The target is a TrbM/KikA/MpfK family conjugal transfer protein from Paraburkholderia, possibly a single domain of it. The site spans a helical surface, the loop that follows it, and the end of the chain. The binder is an antibody Fv.

Target sequence: MKKVIATLVIAASGFVIDTSAHASDACETIICLAGLLQGSGGGSECDSAVAEYFDIVPTRHGHPDLSAMPKQRLAFLNQCSSDVGTWKTDINNAYGQTY

Starting design: VH: QVQLKESGPGLVAPSQSLSITCTVSGFSLSKRSVNWVRQPPEKGLEWLGMIFRDGDTDYNSALKSRLSITKDNSKSQVFLKMNSLQTDDTARYYCAMKKFGPSLGYWGQGTLVTVSA VL: NIMMTQSPSSLAVSAGEKVTMSCKSSQSLLDEGSKKNYLAWYQQKPGQSPKLLIYWASDRDSGVPDRFTGSGSGTDFTLTINSVQTEDLAVYYCHQYIEPPTFGGGTKLEIK

The predicted pose of the binder on its target:
Amino acid sequence: MKKVIATLVIAASGFVIDTSAHASDACETIICLAGLLQGSGGGSECDSAVAEYFDIVPTRHGHPDLSAMPKQRLAFLNQCSSDVGTWKTDINNAYGQTY
Amino acid sequence: QVQLKESGPGLVAPSQSLSITCTVSGFSLSKRSVNWVRQPPEKGLEWLGMIFRDGDTDYNSALKSRLSITKDNSKSQVFLKMNSLQTDDTARYYCAMKKFGPSLGYWGQGTLVTVSA
Amino acid sequence: NIMMTQSPSSLAVSAGEKVTMSCKSSQSLLDEGSKKNYLAWYQQKPGQSPKLLIYWASDRDSGVPDRFTGSGSGTDFTLTINSVQTEDLAVYYCHQYIEPPTFGGGTKLEIK
């Protein structure tokens, strides 16, 4: 189910993501957040993938660590082994410190 | 399907401690954070704090000295403890989770806690 | 902490009318890097839990009717209901999620 929605979102941008068994959560997150950056907002099928990315919130002394957060979020996106062009960096530049 | 359900004591005496359990289904607590929000009767919403996926916490500074949030990932449970209850702690207590970005899109039904002698 | 002020505290309108309500923050909610305002709107019908309507000031959650429109930026935000329906009877809360998160006091909407 997530694969179908993720493919449709990326197809509007001209990318096709390989939905191999490895890191399917990260690849689906990329598809859903790419759609969000393009103004589509994704559907309800994107809710969990988007929320997982935004829940990567490292802390220091009980407060969000804004320098670590984009690094850990990019490491998560890099679990997607598919060639997604610049989307990992585009997403992380836009949302990497949003929590 | 994400579901959250709060379970609490209902009635608590002043100066005692409150313990509420939030049971989550549809997501893994090893991947998701949980927030606590309360609402006194006929009044607005107040954020209490949250527990991050790694188990670290952040608290409302006005209540920080009285709050403790912990969890058990294997049981899909998050625990709110509040000490030194007063009557103005009477409220409906909610657990909630992010949906799009940091916005709280998943809410439990809440549990009413009445603090009364 | 960022203070959130909602106005009016309550209003009553007839079905079909347009409603606007205001939310003002004591500090800017605009993140210059992402260009996103960290502001959400919630609807709470009588006896129910809050329901997310709008996130990032203007984006509708899935399933929210298009008569609900969020607008504004920086410190001044508006929720508009273009043609109010009877099921819209609720209290509406704005919520900023810059640390630490805070809610506005709410605007109660009644239908005549």

Nothing here has been tested at the bench: the structures and all changes in binding come from a model. Numbering is sequential along each chain. Antibody residues carry VH or VL, and unlabelled residues are the target's.

At the outset, VH K31, VH R32, VH K98 and VH K99 form salt bridges with the acidic D25, D55 and D47. CDR-H2 lies along the loop from I56 to T59, while VL W56 packs against L36, F54, Y95 and T98. Each mutant is compared with the baseline, the best design so far.

Q: What happens with VH D56E/VL S34I, in CDR-H2 and CDR-L1?

A: Predicted affinity decreases, and the starting design remains the baseline. VH D56 hydrogen bonds to T59 and rests against it, while VL S34 only grazes A94 and T98. The mutant cannot be placed reliably. A longer acid might overshoot T59, or isoleucine might crowd its neighbours, but the two effects cannot be separated.

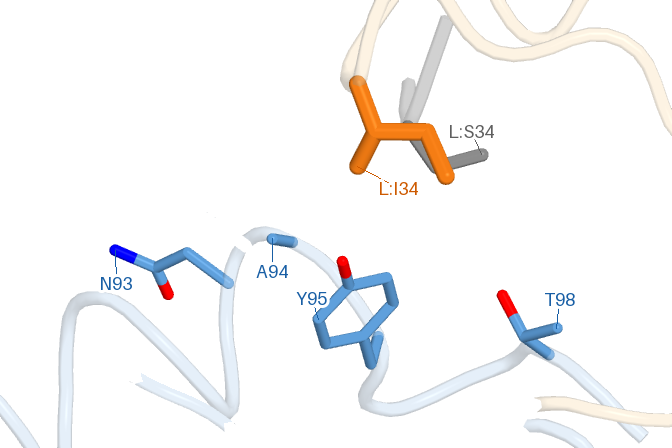
VL S34I near N93, A94, Y95 and T98, with the old side chain gray, the new one orange and target residues blue. Throughout, dashed lines are the polar contacts of just the one model drawn; the discussion ignores those that don't recur across predictions.

Q: What does VH F52V do in CDR-H2?

A: It lowers predicted affinity and is dropped. The phenylalanine lies against V57 and T59, and with valine the model finds no convincing complex. Valine is also hydrophobic, so the ring's reach and broad face are probably what this loop needs.

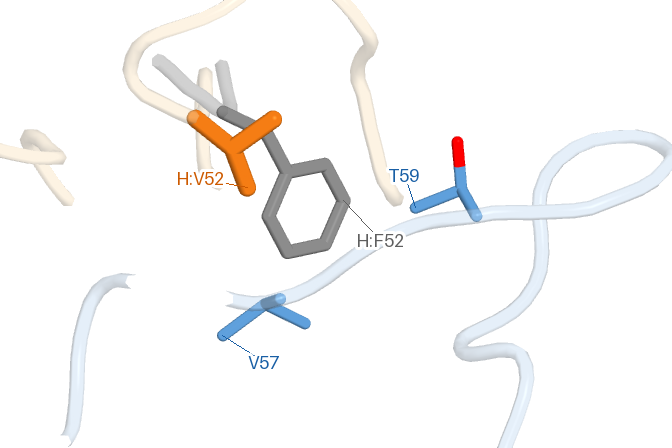
VH F52V beside V57 and T59.

Q: How does VL Y97F, in CDR-L3, fare?

A: Predicted affinity is essentially unchanged, so the baseline stays. Either ring only brushes Y99, suggesting that the hydroxyl contributes little. Elsewhere, VH F100 loses its contact with D47 at no evident cost.

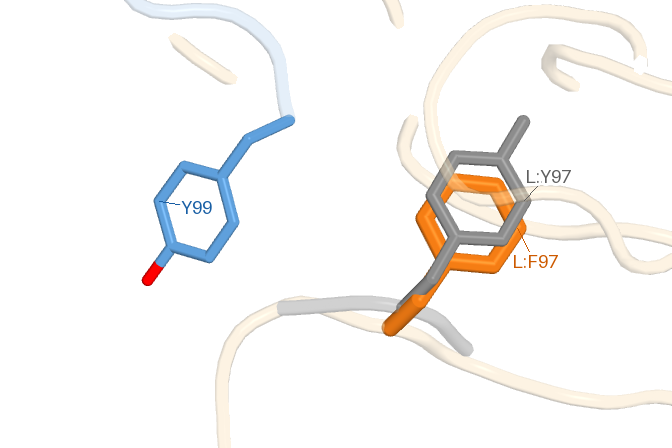
VL Y97F beside Y99.

Q: What follows from VL E32D/E99F, in CDR-L1 and CDR-L3?

A: Predicted affinity increases, and both replacements enter the baseline. Neither acid at VL 32 makes a lasting contact. VL E99 lay against P64 and Y99; the phenylalanine packs against Y99 and hydrogen bonds to it through the backbone, though VH F100 slips off D47. A ring plausibly suits this aromatic neighbour better than a charge, but the gain belongs to the pair.

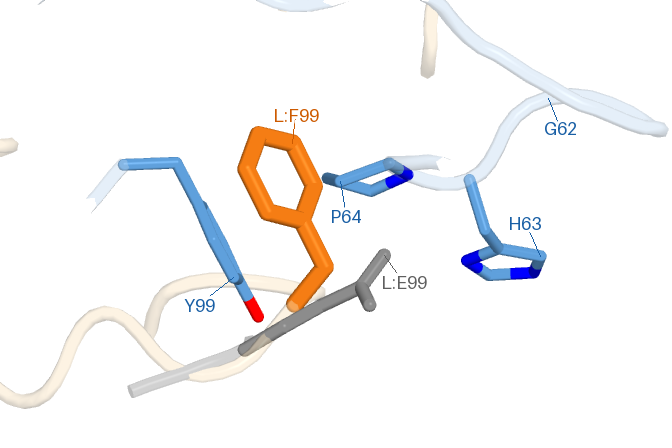
VL E99F with G62, H63, P64 and Y99.

Q: What about VH K98R, in CDR-H3?

A: Predicted affinity rises, and the arginine is kept. Both side chains form a salt bridge with D55, where arginine's flat, forked tip may offer better geometry. The surroundings shift too: VH D54 gains a hydrogen bond to T59 and VL S34 settles against T98, while VL W56 leaves L36.

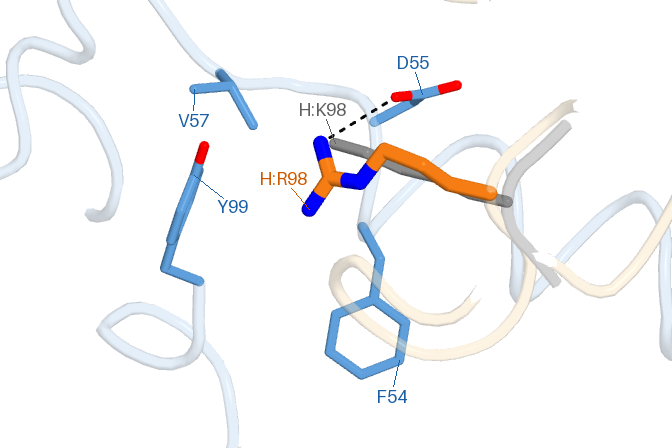
VH K98R with F54, D55, V57 and Y99.

Q: How does the design respond to VH P102A, also in CDR-H3?

A: With a decrease in predicted affinity, so proline stays. Its ring rests on Y99, which alanine hardly reaches. Hydrogen bonds from VH D54 to T59 and from VL Y38 to the Y99 backbone disappear, although VL W56 regains L36. Proline may both supply packing and hold the loop in shape.

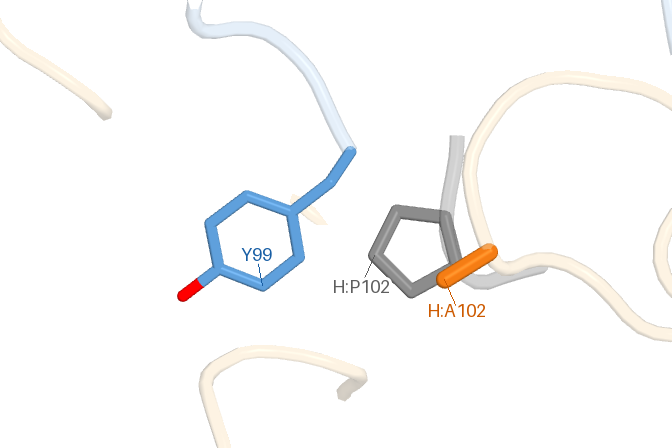
VH P102A beside Y99.

Q: What comes of VH S33D/VL S62L, in CDR-H1 and CDR-L2?

A: Predicted affinity falls sharply, and neither is retained. VH S33 hydrogen bonds to D55 through both backbone and side chain, whereas VL S62 merely skims S44 and D47. No dependable binding geometry emerges for the mutant. Placing an acid against D55 is the likelier problem, though the leucine may contribute.

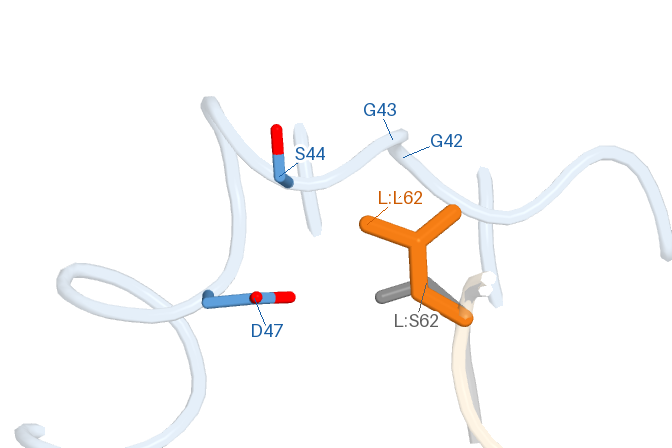
VL S62L near G42, G43, S44 and D47, with the mutant laid onto the earlier design's pose.

Q: What is the effect of VL S34N, in CDR-L1?

A: Predicted affinity holds about level, and the baseline keeps serine. Packing against T98 gives way to a hydrogen bond with the same residue. The new bond may simply repay the cost of stripping water from the polar groups.

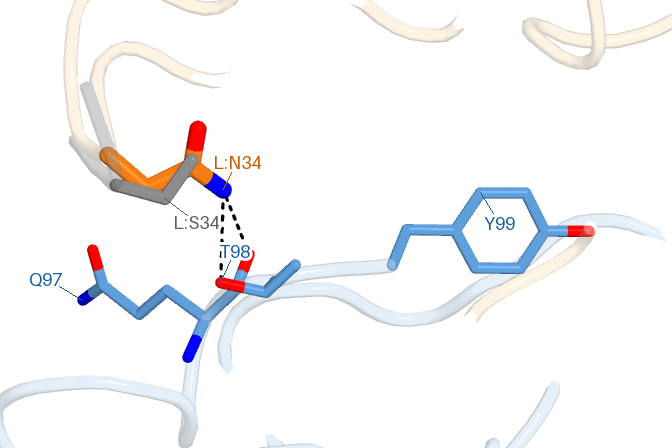
VL S34N with Q97, T98 and Y99.

Q: What happens with VH R53T/P102Y plus VL G33S, across CDR-H2, CDR-H3 and CDR-L1?

A: There is a large decrease in predicted affinity, and all are discarded. VH R53 lay against I56, but threonine only brushes D55. The tyrosine packs against V57 as well as Y99, and VL S33 skims N93, A94 and Q97. VL S34 gains a hydrogen bond to T98, while VH S33 loses its side-chain bond to D55. Uncovering I56 or giving up proline's rigidity could each outweigh the added contacts.

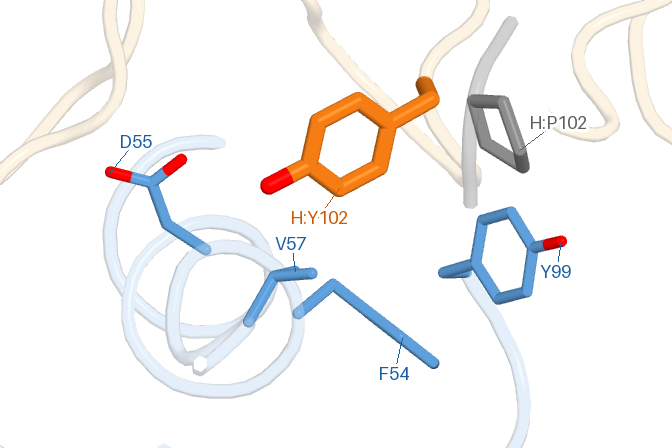
VH P102Y with F54, D55, V57 and Y99.

Q: What does VL Y38S do in CDR-L1?

A: It increases predicted affinity and joins the baseline. The tyrosine packed against Y99 and hydrogen bonded to its backbone; serine has no persistent contact. Yet VH R98 now reaches Y99, VH F100 meets L36, and VL D31 hydrogen bonds to T98. In exchange, VH D54 releases T59, VL S34 leaves T98, and the salt bridge from VH K99 to D47 goes. Removing the bulky ring may let the target's tail seat better.

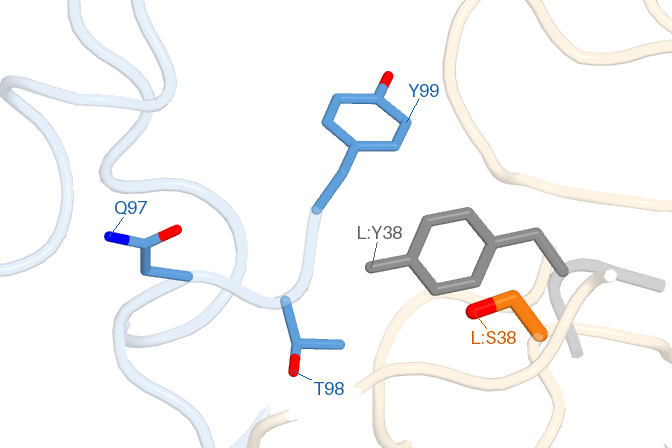
VL Y38S near Q97, T98 and Y99.

Q: How does VH D54H/D58S/Y106R, in CDR-H2 and CDR-H3, fare?

A: Predicted affinity goes up, and the whole set is carried forward. VH D54 scarcely met T59, whereas histidine packs against P58 and T59 and hydrogen bonds to the latter. VH D58 lay against G62 and H63, bonding to H63; serine bonds to the G62 backbone instead. VH R106 turns a glancing contact with D47 into a salt bridge, while VH S33 loses its side-chain bond to D55. Shedding negative charge near an acidic site may help, but no single replacement can take the credit.

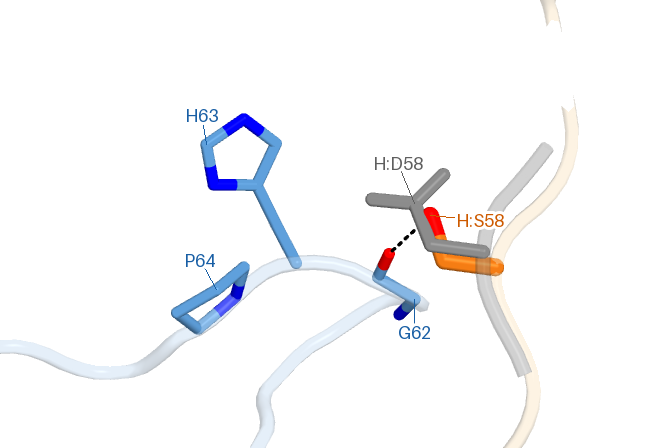
VH D58S with G62, H63 and P64.

Q: What follows from VH R106Y/VL F99P, in CDR-H3 and CDR-L3?

A: Predicted affinity decreases, leaving the baseline as it is. Tyrosine gives up the D47 salt bridge, and proline keeps P64 and Y99 but misses H63, which the phenylalanine now covers. VH F100 also loses C46 and D47, and VH P102 loses F54. VH S33 recovers its bond to D55, apparently too little to compensate.

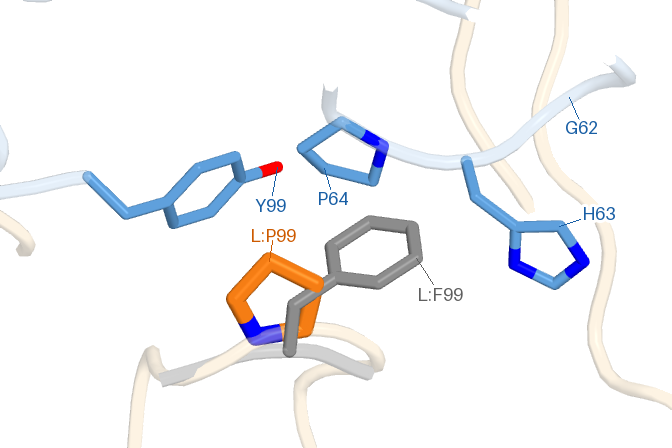
VL F99P with G62, H63, P64 and Y99.

Q: What about VL G33S/F99E, in CDR-L1 and CDR-L3?

A: Predicted affinity declines, and the pair is set aside. Where glycine only skimmed the target, serine hydrogen bonds to the A94 backbone. Glutamate bonds to H63 and still touches P64 and Y99. VH S33 regains its D55 bond and VH R98 no longer sits near the like-charged R73, but VL W56 loses Y95. Much of this looks favorable, so the contacts explain the result poorly; lost aromatic packing is one possibility.

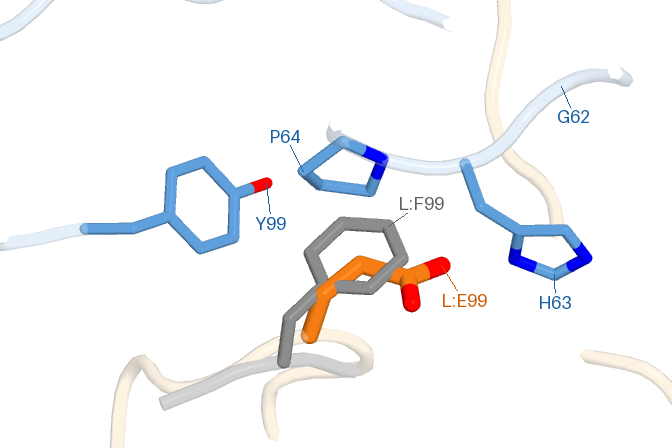
VL F99E with G62, H63, P64 and Y99.

Q: How does the design respond to VH H54D/S58D, in CDR-H2?

A: Predicted affinity drops steeply, so the baseline stands. VH D54 loses histidine's grip on P58 and T59, and VH D58 trades the G62 backbone bond for packing there and a bond to H63. VL W56 leaves Y95, while VH S33 regains its D55 bond. Since VH R106 is still present, the histidine and serine evidently matter as a pair, whatever their separate shares.

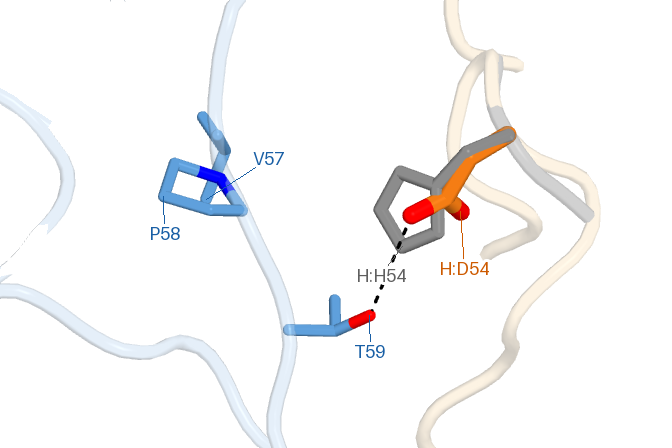
VH H54D with V57, P58 and T59.

Q: What comes of VH M50L/S58R/R98Y, in CDR-H2 and CDR-H3?

A: A large loss of predicted affinity rules this mutant out. In the baseline, VH M50 grazes Y99 and VH S58 bonds to G62, while VH R98 pairs with D55, bonds to the F54 backbone and packs against Y99. The mutant's placement is too uncertain to read contacts from. Tyrosine cannot form the salt bridge, making it a natural suspect, but the other replacements may share the blame.

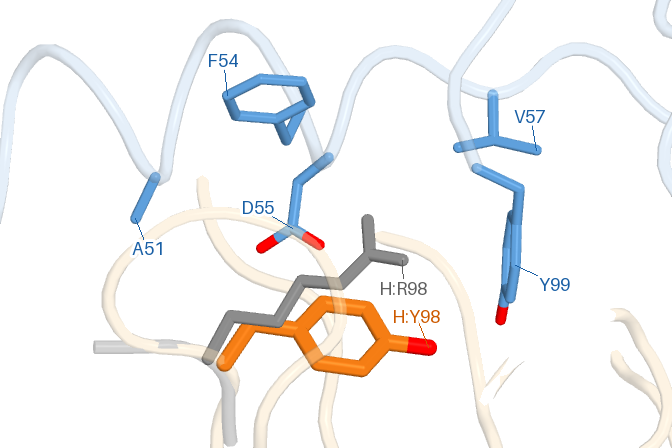
VH R98Y near A51, F54, D55, V57 and Y99, with the mutant laid onto the earlier design's pose.

Q: What is the effect of VH S58D/R98K plus VL F99A?

A: Predicted affinity decreases, and none is adopted. Neither VH D58 nor VL A99 holds a steady contact. Lysine keeps the bonds to D55 and F54 but misses Y99, and both VH F100 and VL W56 lose L36. New contacts from VH S33 to D55, VH P102 to T98 and VL S34 to A94 seem not to offset the lost packing.

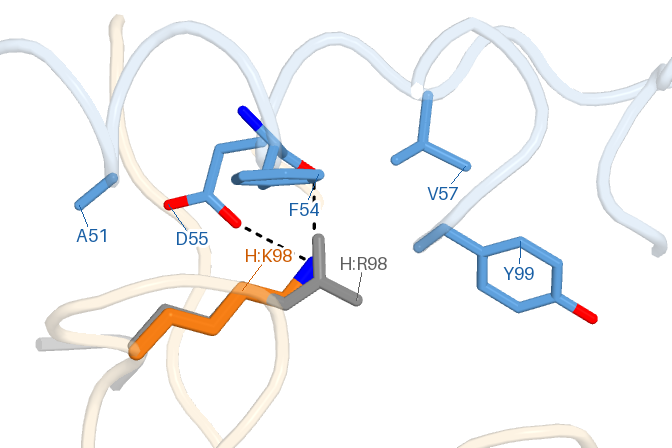
VH R98K with A51, F54, D55, V57 and Y99.

Q: And what happens with VH H54D/R98K plus VL F99A?

A: Predicted affinity decreases greatly, and the baseline is unchanged. Lysine and alanine again let go of Y99, and VH S33 again recovers its D55 bond. VH D54 only skims V57 and T59, and VH S58 loses its bond to G62. The previous mutant shares the lysine and alanine yet suffers less, suggesting that VH H54 is worth more than VH S58.

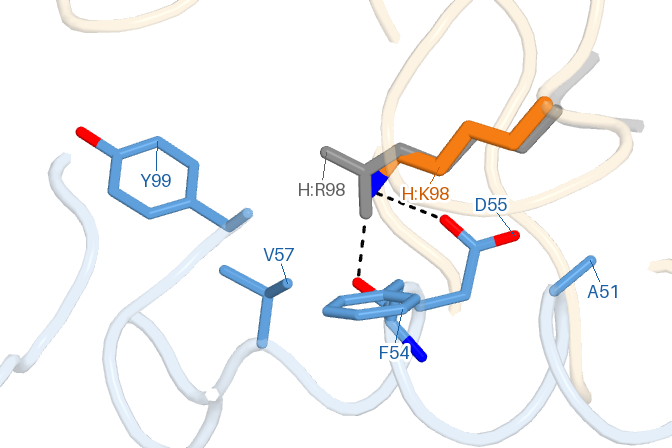
VH R98K with A51, F54, D55, V57 and Y99.

The best design overall carries VH D54H/D58S/K98R/Y106R and VL E32D/Y38S/E99F. Its predicted affinity is far above that of the starting design, and its interface is modelled with confidence.

Final design: VH: QVQLKESGPGLVAPSQSLSITCTVSGFSLSKRSVNWVRQPPEKGLEWLGMIFRHGDTSYNSALKSRLSITKDNSKSQVFLKMNSLQTDDTARYYCAMRKFGPSLGRWGQGTLVTVSA VL: NIMMTQSPSSLAVSAGEKVTMSCKSSQSLLDDGSKKNSLAWYQQKPGQSPKLLIYWASDRDSGVPDRFTGSGSGTDFTLTINSVQTEDLAVYYCHQYIFPPTFGGGTKLEIK

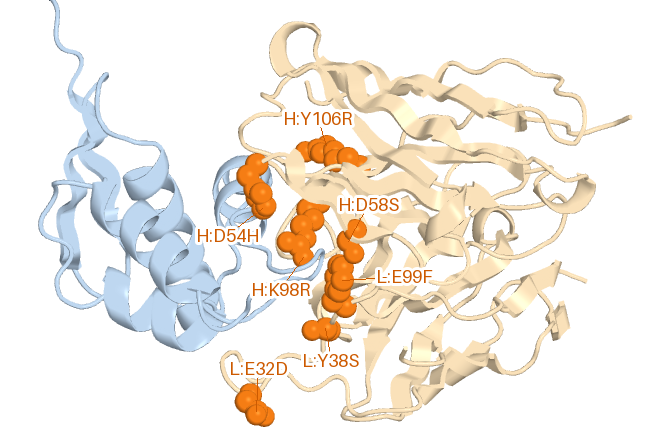
The final complex, with the target pale blue, the binder pale orange and side chains that differ from the start as orange spheres.

What, then, does this target want? The predictions favor positive charge facing its acids: VH K31 at D25, VH R32 and VH R98 at D55, and VH R106 at D47. Arginine is preferred to lysine at VH 98, and a small neutral serine sits beside D55 at VH 33. Along the target's loop they favor the rings of VH F52 and VH H54, with VH R53 covering I56, VH D56 bonding to T59 and VH S58 bonding to G62.

Aromatic side chains carry much of the remaining packing: VH F100 against L36 and V50, VL W56 against L36, F54 and Y95, and VL F99 against H63, P64 and Y99. The target's tail is best met by proline at VH 102 and a small residue at VL 38.

The predictions argue against shrinking VH F52 or replacing VH P102. Less directly, since these changes come in combinations, they disfavor acids at VH 33, VH 54 and VH 58, and losing the charge at VH 98 or the ring at VL 99. An extra hydrogen bond is, by itself, a poor guide to predicted affinity here.